Researcher: The starting design is a helical minibinder of 72 residues: SAIERFKDRMLEIVRRAKSRREASRAALEVERMRDAYRERYGASPELDRAFKAVLRFFFQVMIDVEEAEARQ

Its target is an integrase catalytic domain-containing protein from Gammaproteobacteria: MNPFHGRHFQGEIILWAVRWYCKYGISYRELQEMLAERGINVDHSTIYRWVQRYAPEMEKRLRWYWRNPTDLHSWHMDETYIKVKGRWTYLYRAVDQRGHTIDFYLSARRNSKSAYSFLGKIFNTVKKWQIPRVINTDKAATYGHALSRLKREGKCPVDIEHRQMDCSQYLRHEIASF

Modelled complex:
């Protein structure tokens, strides 16, 4: 009897294993080793059968995710203090959910004026369909003021949601809806 | 060493999970973090190894969470 019987836990383990095979190319042997380290002893042919059974469904679910992800139309704003030509400077970055840098901006200051200048630059250069539904920032107030001003000036859609998050906040996607 | 610090950040996110829902959210965040790192700094064997170490740890966290929930 599988020790996980009677709960959907085994199903979740199988789905994560199949997902990582499909998405990251983690081999059957590597998956077998990872599971064995945790007392889940399955042979290579069992993992192969999981992939054959669940990969087609996983591909449909992954395609659906790419078409309708809750976070697909969001940016994360980031500020890093870096040294440029011997001077310490703030590097502002806007990053999409896939990790692509949308744009960046260098400023000696970390304030609402700099945030306003950066967001204004981005909204002036990106295509309308690239504009997100959500902009995520840290808890500092600089982007709230900047974004409010840009909305009042008609330089961005008024319906952009500003979320203030720490770096440990999680995606809303649930493995159970998989 | 930058990759080790990055690995430690991913491990911490997974370690904090106390429920299946939190573990699933942590796994998705770790995937996003790994993908962003790879896009920004390129693919490397070191990143692959770091990511796989985090995935190994995730299975342990899922087992621990399941055991804790079974006792409730």
């Amino acid at each position: 009897m599988n020790p996980f019987h009677g709960r959907h836990f085994q199903g979740e383990i199988i789905l994560w294993a199949v997902r990582w095979y499909c998405k990251y190319g983690i081999s059957y042997r590597e998956l077998q080793e990872m599971l064995a380290e945790r007392g889940i002893n399955v042979d290579h042919s069992t993992i192969y059968r999981w992939v054959q059974r669940y990969a087609p469904e996983m591909e449909k679910r992954l395609r659906w995710y790419w078409r309708n992800p809750t976070d697909l139309h969001s940016w994360h704003m980031d500020e890093t203090y870096i040294k440029v030509k011997g001077r310490w400077t703030y590097l502002y970055r806007a990053v999409d959910q896939r990790g692509h840098t949308i744009d960046f901006y260098l400023s000696a200051r970390r304030n609402s004026k700099s945030a306003y200048s950066f967001l204004g630059k981005i909204f002036n250069t990106v295509k309308k369909w690239q504009i997100p539904r959500v902009i995520n920032t840290d808890k500092a107030a600089t982007y709230g003021h900047a974004l409010s001003r840009l909305k009042r000036e008609g330089k961005c859609p008024v319906d952009i949601e500003h979320r203030q998050m720490d770096c440990s906040q999680y995606l809303r996607h649930e493995i159970a809806s998989f | 060493s930058a990759i080790e610090r990055f690995k430690d950040r991913m491990l911490e996110i997974v370690r904090r999970a106390k429920s299946r829902r939190e573990a699933s959210r942590a796994a998705l965040e770790v995937e996003r973090m790994r993908d962003a790192y790879r896009e920004r700094y390129g693919a490397s064997p070191e990143l692959d190894r770091a990511f796989k170490a985090v995935l190994r740890f995730f299975f342990q966290v899922m087992i621990d969470v399941e055991e804790a929930e079974a006792r409730q």

How does the binder sit on it?

Modeller: It uses its second and third helices. On the second, Ala27 and Leu28 lie against the target's Trp16, while Glu31 and Asp35 make polar contacts around target Arg19, Trp20, Lys23 and Tyr24. The third covers a hydrophobic patch that includes target Ile13, Trp20, Met34 and Leu35, and meets charged residues along its edge. These structures and all effects on binding are computed, not measured, and reflect how a structure predictor rates the interface.

Researcher: With that design as the reference, the first round is S24E+D35E. What do the old residues touch?

Modeller: Binder Ser24 grazes target Trp16, and Asp35 forms a salt bridge with target Lys23 and a hydrogen bond to Tyr24. The pair scores below the reference. The variant cannot be placed reliably, so its contacts are unknown. Longer side chains may fit poorly here, but neither substitution can be singled out.

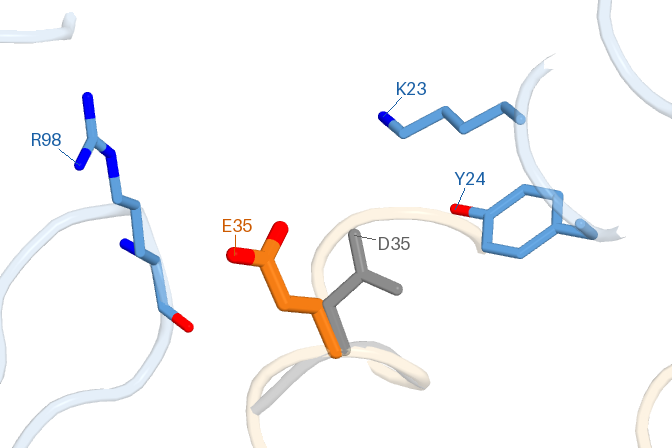
D35E is laid onto the reference pose near target Lys23, Tyr24 and Arg98, with the old side chain gray, the new one orange and target residues blue. Here and below, any dashes link polar atoms that lie close in one sampled model; the text goes by what most predictions agree on, which may be fewer bonds.

Researcher: What about F58T+F59M, on the third helix?

Modeller: Binder Phe58 rests on target Trp16 and Trp20, and Phe59 on Ile13, Trp20, Met34 and Leu35. The predicted effect is positive, and this variant becomes the reference. Thr58 touches only Trp20, while Met59 keeps the old ring's partners. The binder shifts, bringing its Lys52 and Leu55 onto target Ile26 and giving Gln60 a hydrogen bond to target Glu37, though some other contacts go. Less bulk may let the helix settle better, with the credit belonging to the pair.

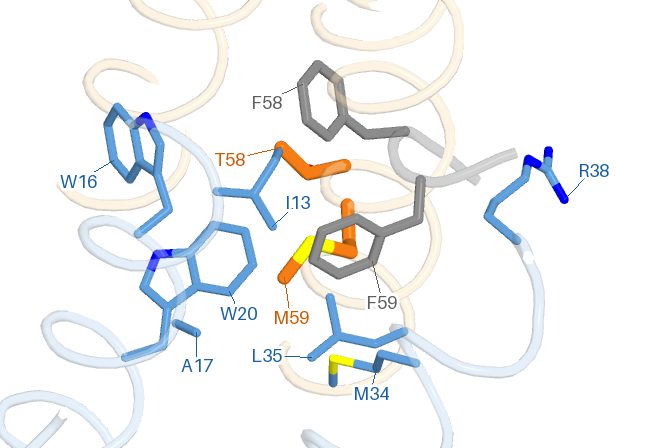
F58T+F59M is shown among target Ile13, Trp16, Trp20, Met34 and Leu35.

Researcher: How does E31Y do on that background?

Modeller: Binder Glu31 forms salt bridges with target Arg19 and Lys23, hydrogen-bonds to Trp20 and lies against Tyr24. Tyrosine is predicted to be severely damaging. No dependable pose emerges, but a neutral ring cannot replace those salt bridges, which is a likely cause.

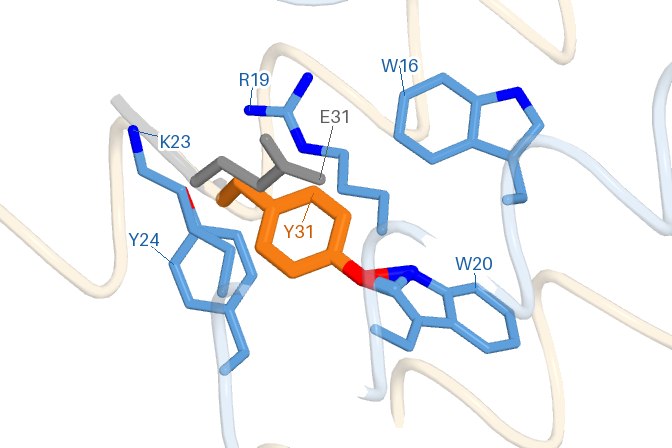
E31Y is shown beside target Arg19, Trp20, Lys23 and Tyr24.

Researcher: And I63S+E66V?

Modeller: Binder Ile63 contacts target Ile13, Arg38 and Ile40. Glu66 touches target Phe9 and sits near the like charge of Glu12. The variant underperforms in silico. Val66 still reaches Phe9, but Ser63 only brushes Ile13 and Arg38, and the pose moves. Lost hydrophobic packing at 63 plausibly outweighs any relief from removing the charge, although the substitutions are not separated here.

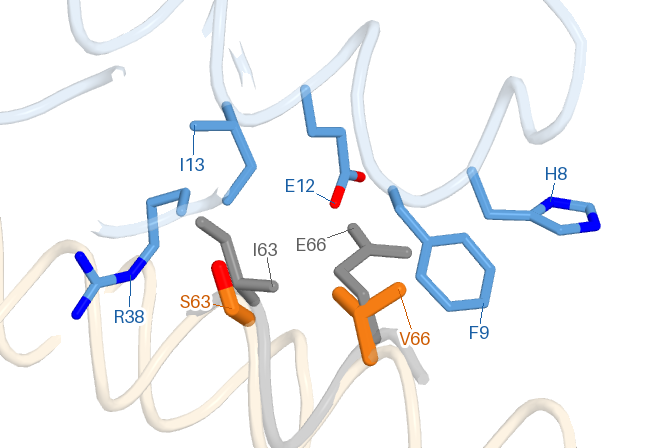
I63S+E66V is shown with target Phe9, Glu12, Ile13 and Arg38.

Researcher: What happens with L55F+Q60E?

Modeller: Binder Leu55 nestles against target Trp20 and Ile26, while Gln60 hydrogen-bonds to target Glu37 and leans on Arg38. This pair scores far below the reference. Phe55 adds contact with target Tyr24, but Glu60 trades the hydrogen bond for a negative charge beside Glu37, and the binder shifts. Repulsion, crowding by the ring, or both could be responsible.

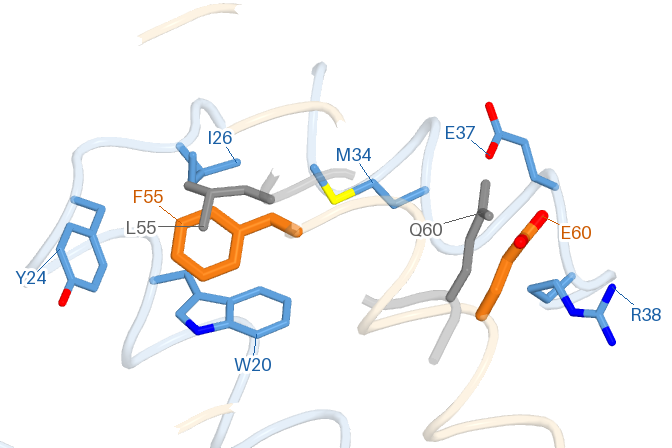
L55F+Q60E is shown with target Trp20, Tyr24, Ile26, Glu37 and Arg38.

Researcher: The next round is E31W. How does it fare?

Modeller: It replaces the binder glutamate that pairs with target Arg19 and Lys23 and accepts a hydrogen bond from Trp20. The predicted effect is strongly negative, and no trustworthy placement results. Tryptophan offers plenty of surface, but that apparently cannot stand in for a compact carboxylate among positive charges.

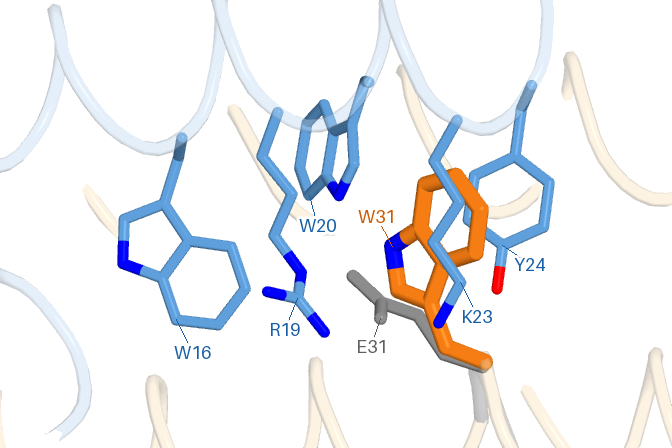
E31W is laid onto the reference pose near target Trp16, Arg19, Trp20 and Lys23.

Researcher: What does R32L do?

Modeller: Binder Arg32, on the second helix, has no consistent contact with the target. Leucine is predicted to be tolerated, scoring about level, and the reference stays as it is. Leu32 finds no steady partner either, which probably explains the indifference, though the pose moves and binder Glu67 reaches target Phe9.

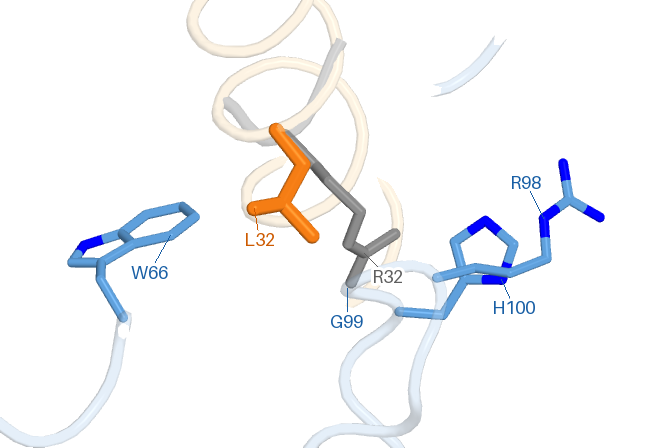
R32L is shown with target Trp66, Arg98, Gly99 and His100.

Researcher: And F51M+T58I?

Modeller: Binder Phe51 lies against target Tyr24, and Thr58 against Trp20. The variant is inferior by the score. The new residues keep those partners, and the binder's far end gains contact with target His8 and Phe9. However, binder Asp35 loses its hydrogen bond and packing with Tyr24. The ring at 51 may support that arrangement, though Ile58 could also contribute.

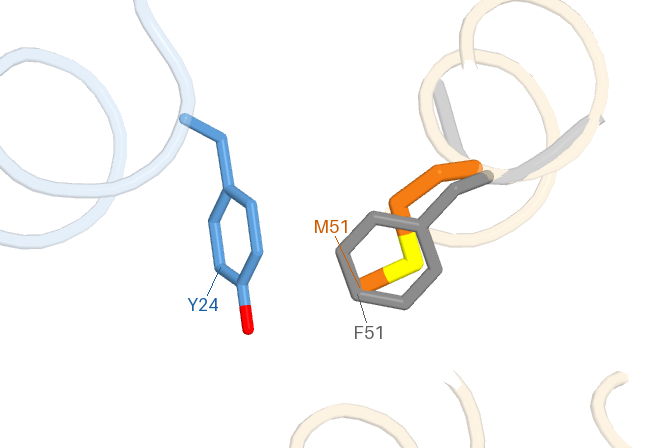
F51M is shown next to target Tyr24.

Researcher: What about F51I alone?

Modeller: Here only the binder's phenyl ring against target Tyr24 is replaced. The design scores below the reference. Ile51 scarcely reaches the tyrosine, and binder Asp35 again loses its hold on it. Since methionine and isoleucine are both hydrophobic, these rounds suggest that the ring's shape and reach matter beyond its greasiness.

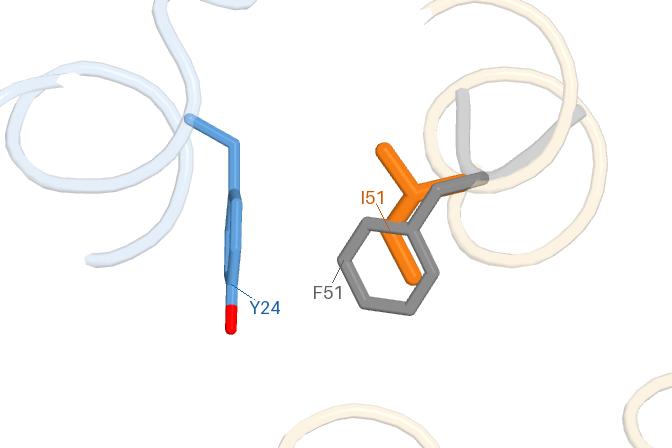
F51I is shown next to target Tyr24.

Researcher: How does D64Y compare?

Modeller: Binder Asp64 lies against target Arg38 and forms a salt bridge with it. The predicted effect is neutral, so the substitution is not kept. Tyr64 still rests on Arg38, while binder Glu67 takes up a salt bridge to that arginine, perhaps compensating for the missing acid.

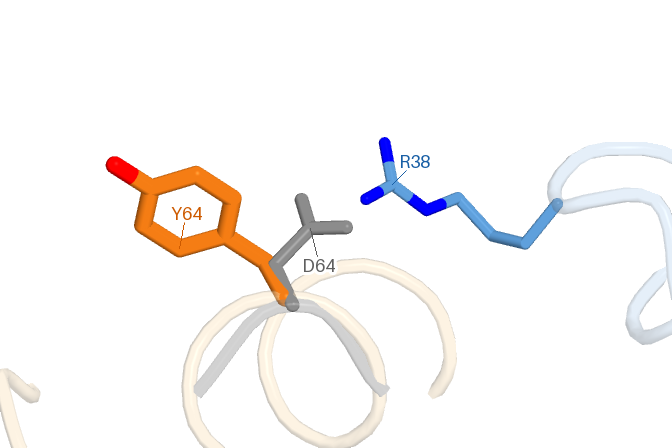
D64Y is shown beside target Arg38.

Researcher: And L28M+D64A?

Modeller: Binder Leu28 touches target Trp16, and Asp64 pairs with Arg38. The variant scores about even with the reference, which is retained. Met28 maintains the Trp16 contact, Ala64 hardly meets Arg38, and binder Glu67 again supplies the salt bridge. Asp64 therefore looks replaceable, at least with another acid a helical turn away.

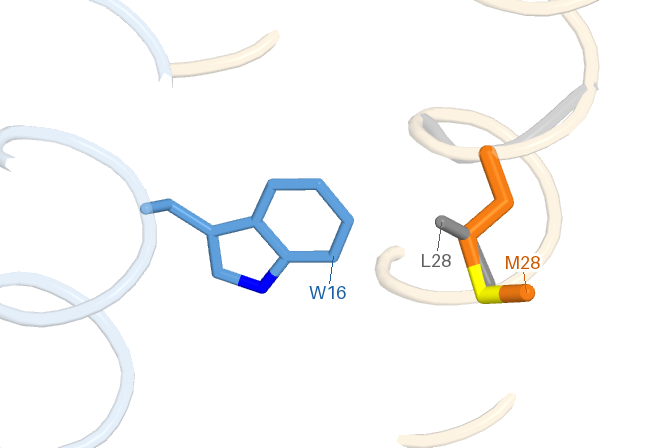
L28M is shown against target Trp16.

Researcher: What comes of M59L?

Modeller: Binder Met59 spans target Ile13, Trp20, Met34 and Leu35. Leucine underperforms in silico. It keeps the other partners but loses Ile13, and in the altered pose binder Arg56 gives up its salt bridge with target Glu33. Methionine's longer, unbranched chain probably follows this patch better than a branched one of similar volume.

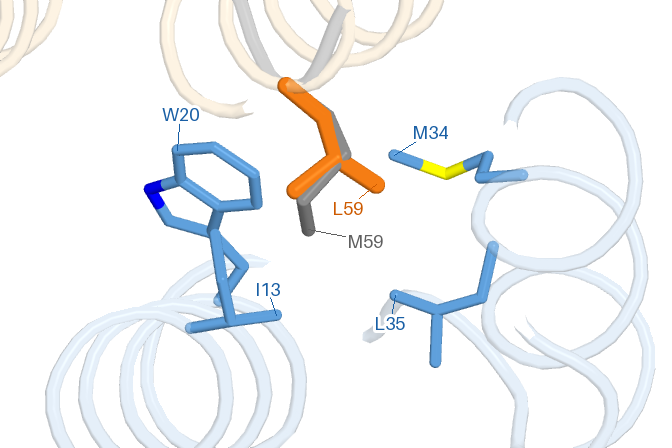
M59L is shown among target Ile13, Trp20, Met34 and Leu35.

Researcher: What is predicted for R56E?

Modeller: Binder Arg56 forms salt bridges with target Glu33 and Glu37 and lies along Met34. The charge reversal is far inferior by the score. Glu56 still touches Met34 but puts an acid beside Glu37, and the binder shifts so that its Lys52 and Leu55 leave target Ile26. Turning attraction into repulsion is the likely cause.

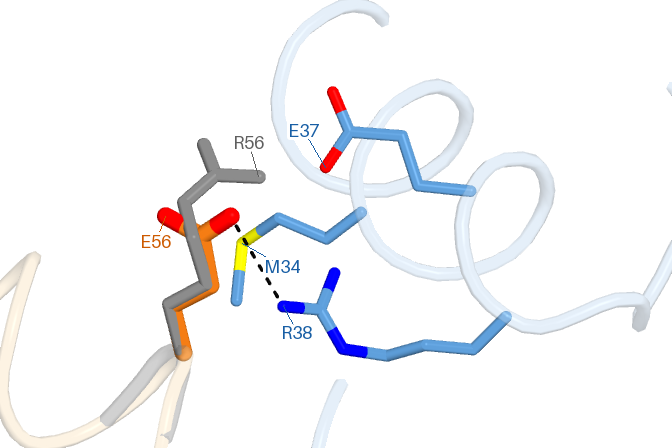
R56E is shown with target Met34, Glu37 and Arg38.

Researcher: And E31V?

Modeller: Binder Glu31 ties together target Arg19, Trp20, Lys23 and Tyr24. Valine scores far below it, and the complex has no reliable pose. A small side chain thus fares like the large aromatics, which points to the missing carboxylate more than to excess bulk.

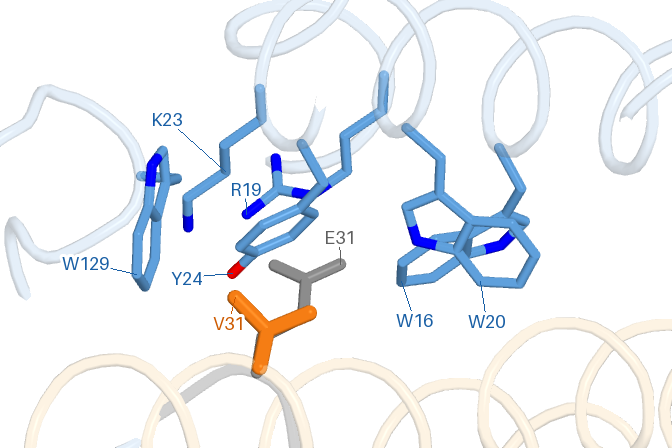
E31V is laid onto the reference pose near target Arg19, Trp20, Lys23 and Tyr24.

Researcher: How about E66S?

Modeller: Binder Glu66 contacts target Phe9, with its charge close to target Glu12. Serine is predicted to be advantageous, and it joins Thr58 and Met59 in the new reference. Ser66 keeps the Phe9 contact, and the pose adjusts so that binder Glu67 touches that ring too. Relief of repulsion probably helps. Valine also removed the charge earlier, so that round's decline may come from I63S or from valine itself.

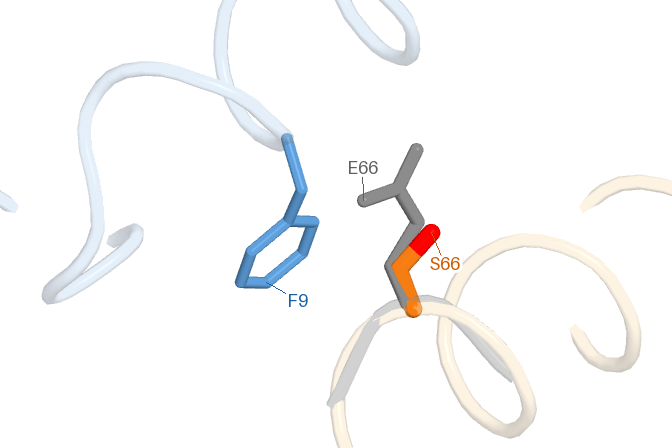
E66S is shown beside target Phe9.

Researcher: Against that reference, what does L55E do?

Modeller: Binder Leu55 sits on target Trp20 and Ile26. Glutamate underperforms by a wide margin in silico. The binder's placement becomes too uncertain to read contacts from, but burying a charge against these nonpolar side chains would be expected to cost binding strength.

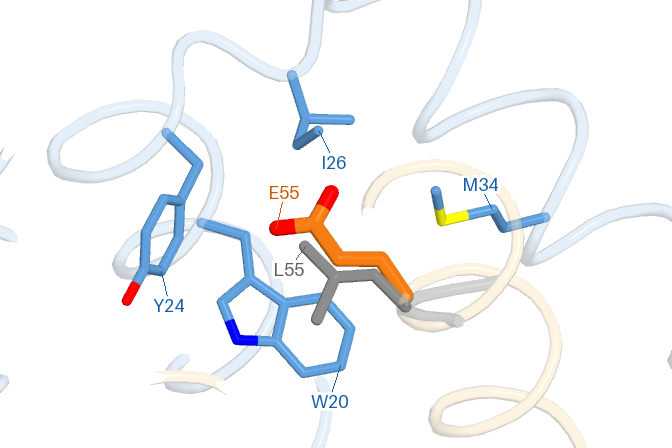
L55E is laid onto the reference pose near target Trp20, Tyr24, Ile26 and Met34.

Researcher: And R56L?

Modeller: Binder Arg56 still bridges to target Glu33 and Glu37 while resting on Met34. The predicted effect is sharply negative. Leu56 contacts target Glu30 and Leu31 instead, and as the binder moves, its Met59 loses target Leu35. With a neutral residue faring poorly as well as an acidic one, the positive charge itself seems to matter.

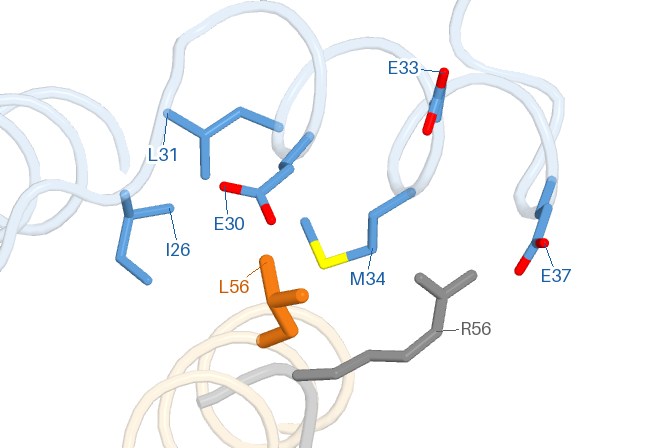
R56L is shown with target Glu30, Leu31, Glu33, Met34 and Glu37.

Researcher: What about R25A?

Modeller: Binder Arg25, on the second helix, makes no lasting contact with the target. The score is essentially unchanged, and the substitution is not carried forward. Ala25 has no regular partner either, so this position probably contributes little to the interface.

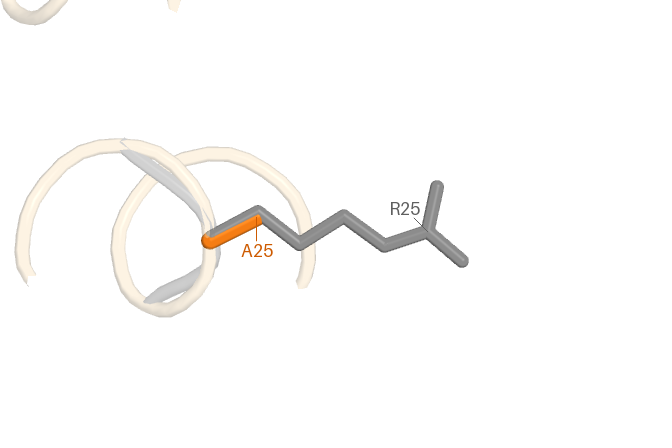
R25A is shown with no target residue close enough to draw.

Researcher: Which design ranks highest overall?

Modeller: The one carrying F58T+F59M+E66S, which scores far above the start and has a confidently predicted interface. Its sequence is: SAIERFKDRMLEIVRRAKSRREASRAALEVERMRDAYRERYGASPELDRAFKAVLRFTMQVMIDVSEAEARQ

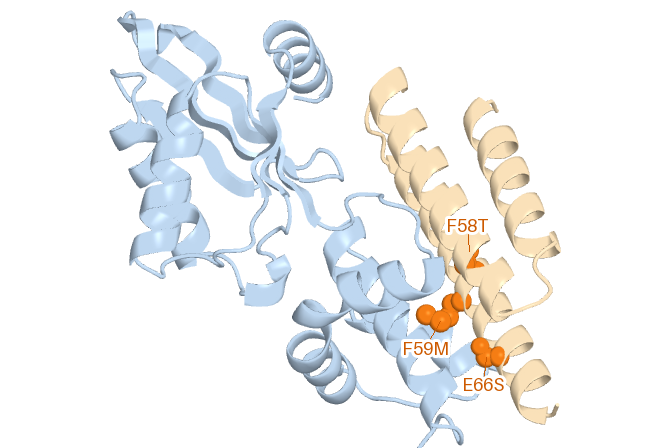
The whole final complex is shown with the target pale blue, the binder pale orange and the side chains of F58T+F59M+E66S as orange spheres.

Researcher: So what does this target want from a binder?

Modeller: The predictions favor a hydrophobic center flanked by matched charges. On one side, binder position 31 wants glutamate, facing target Arg19 and Lys23 and hydrogen-bonding to Trp20. On the other, position 56 wants arginine, facing target Glu33 and Glu37. Every replacement tried at either is predicted to be very damaging.

Between them, the favored binder residues are leucine at 55, on target Trp20 and Ile26, and flexible methionine at 59, reaching from target Ile13 to Leu35, together with a small threonine at 58. Target Tyr24 is best served by binder Phe51, with Asp35 alongside. Binder Gln60 and Ile63 also look worth keeping near target Glu37 and Arg38, though the evidence for positions 35, 58, 60 and 63 comes only from paired substitutions. At 66, a small neutral serine is favored over glutamate.

The predictions argue against burying a charge at binder position 55, giving up the ring at 51, or placing acids beside target Glu12 or Glu37. Binder positions 25, 32 and 64, and probably 28, tolerate the substitutions tried, with no predicted gain.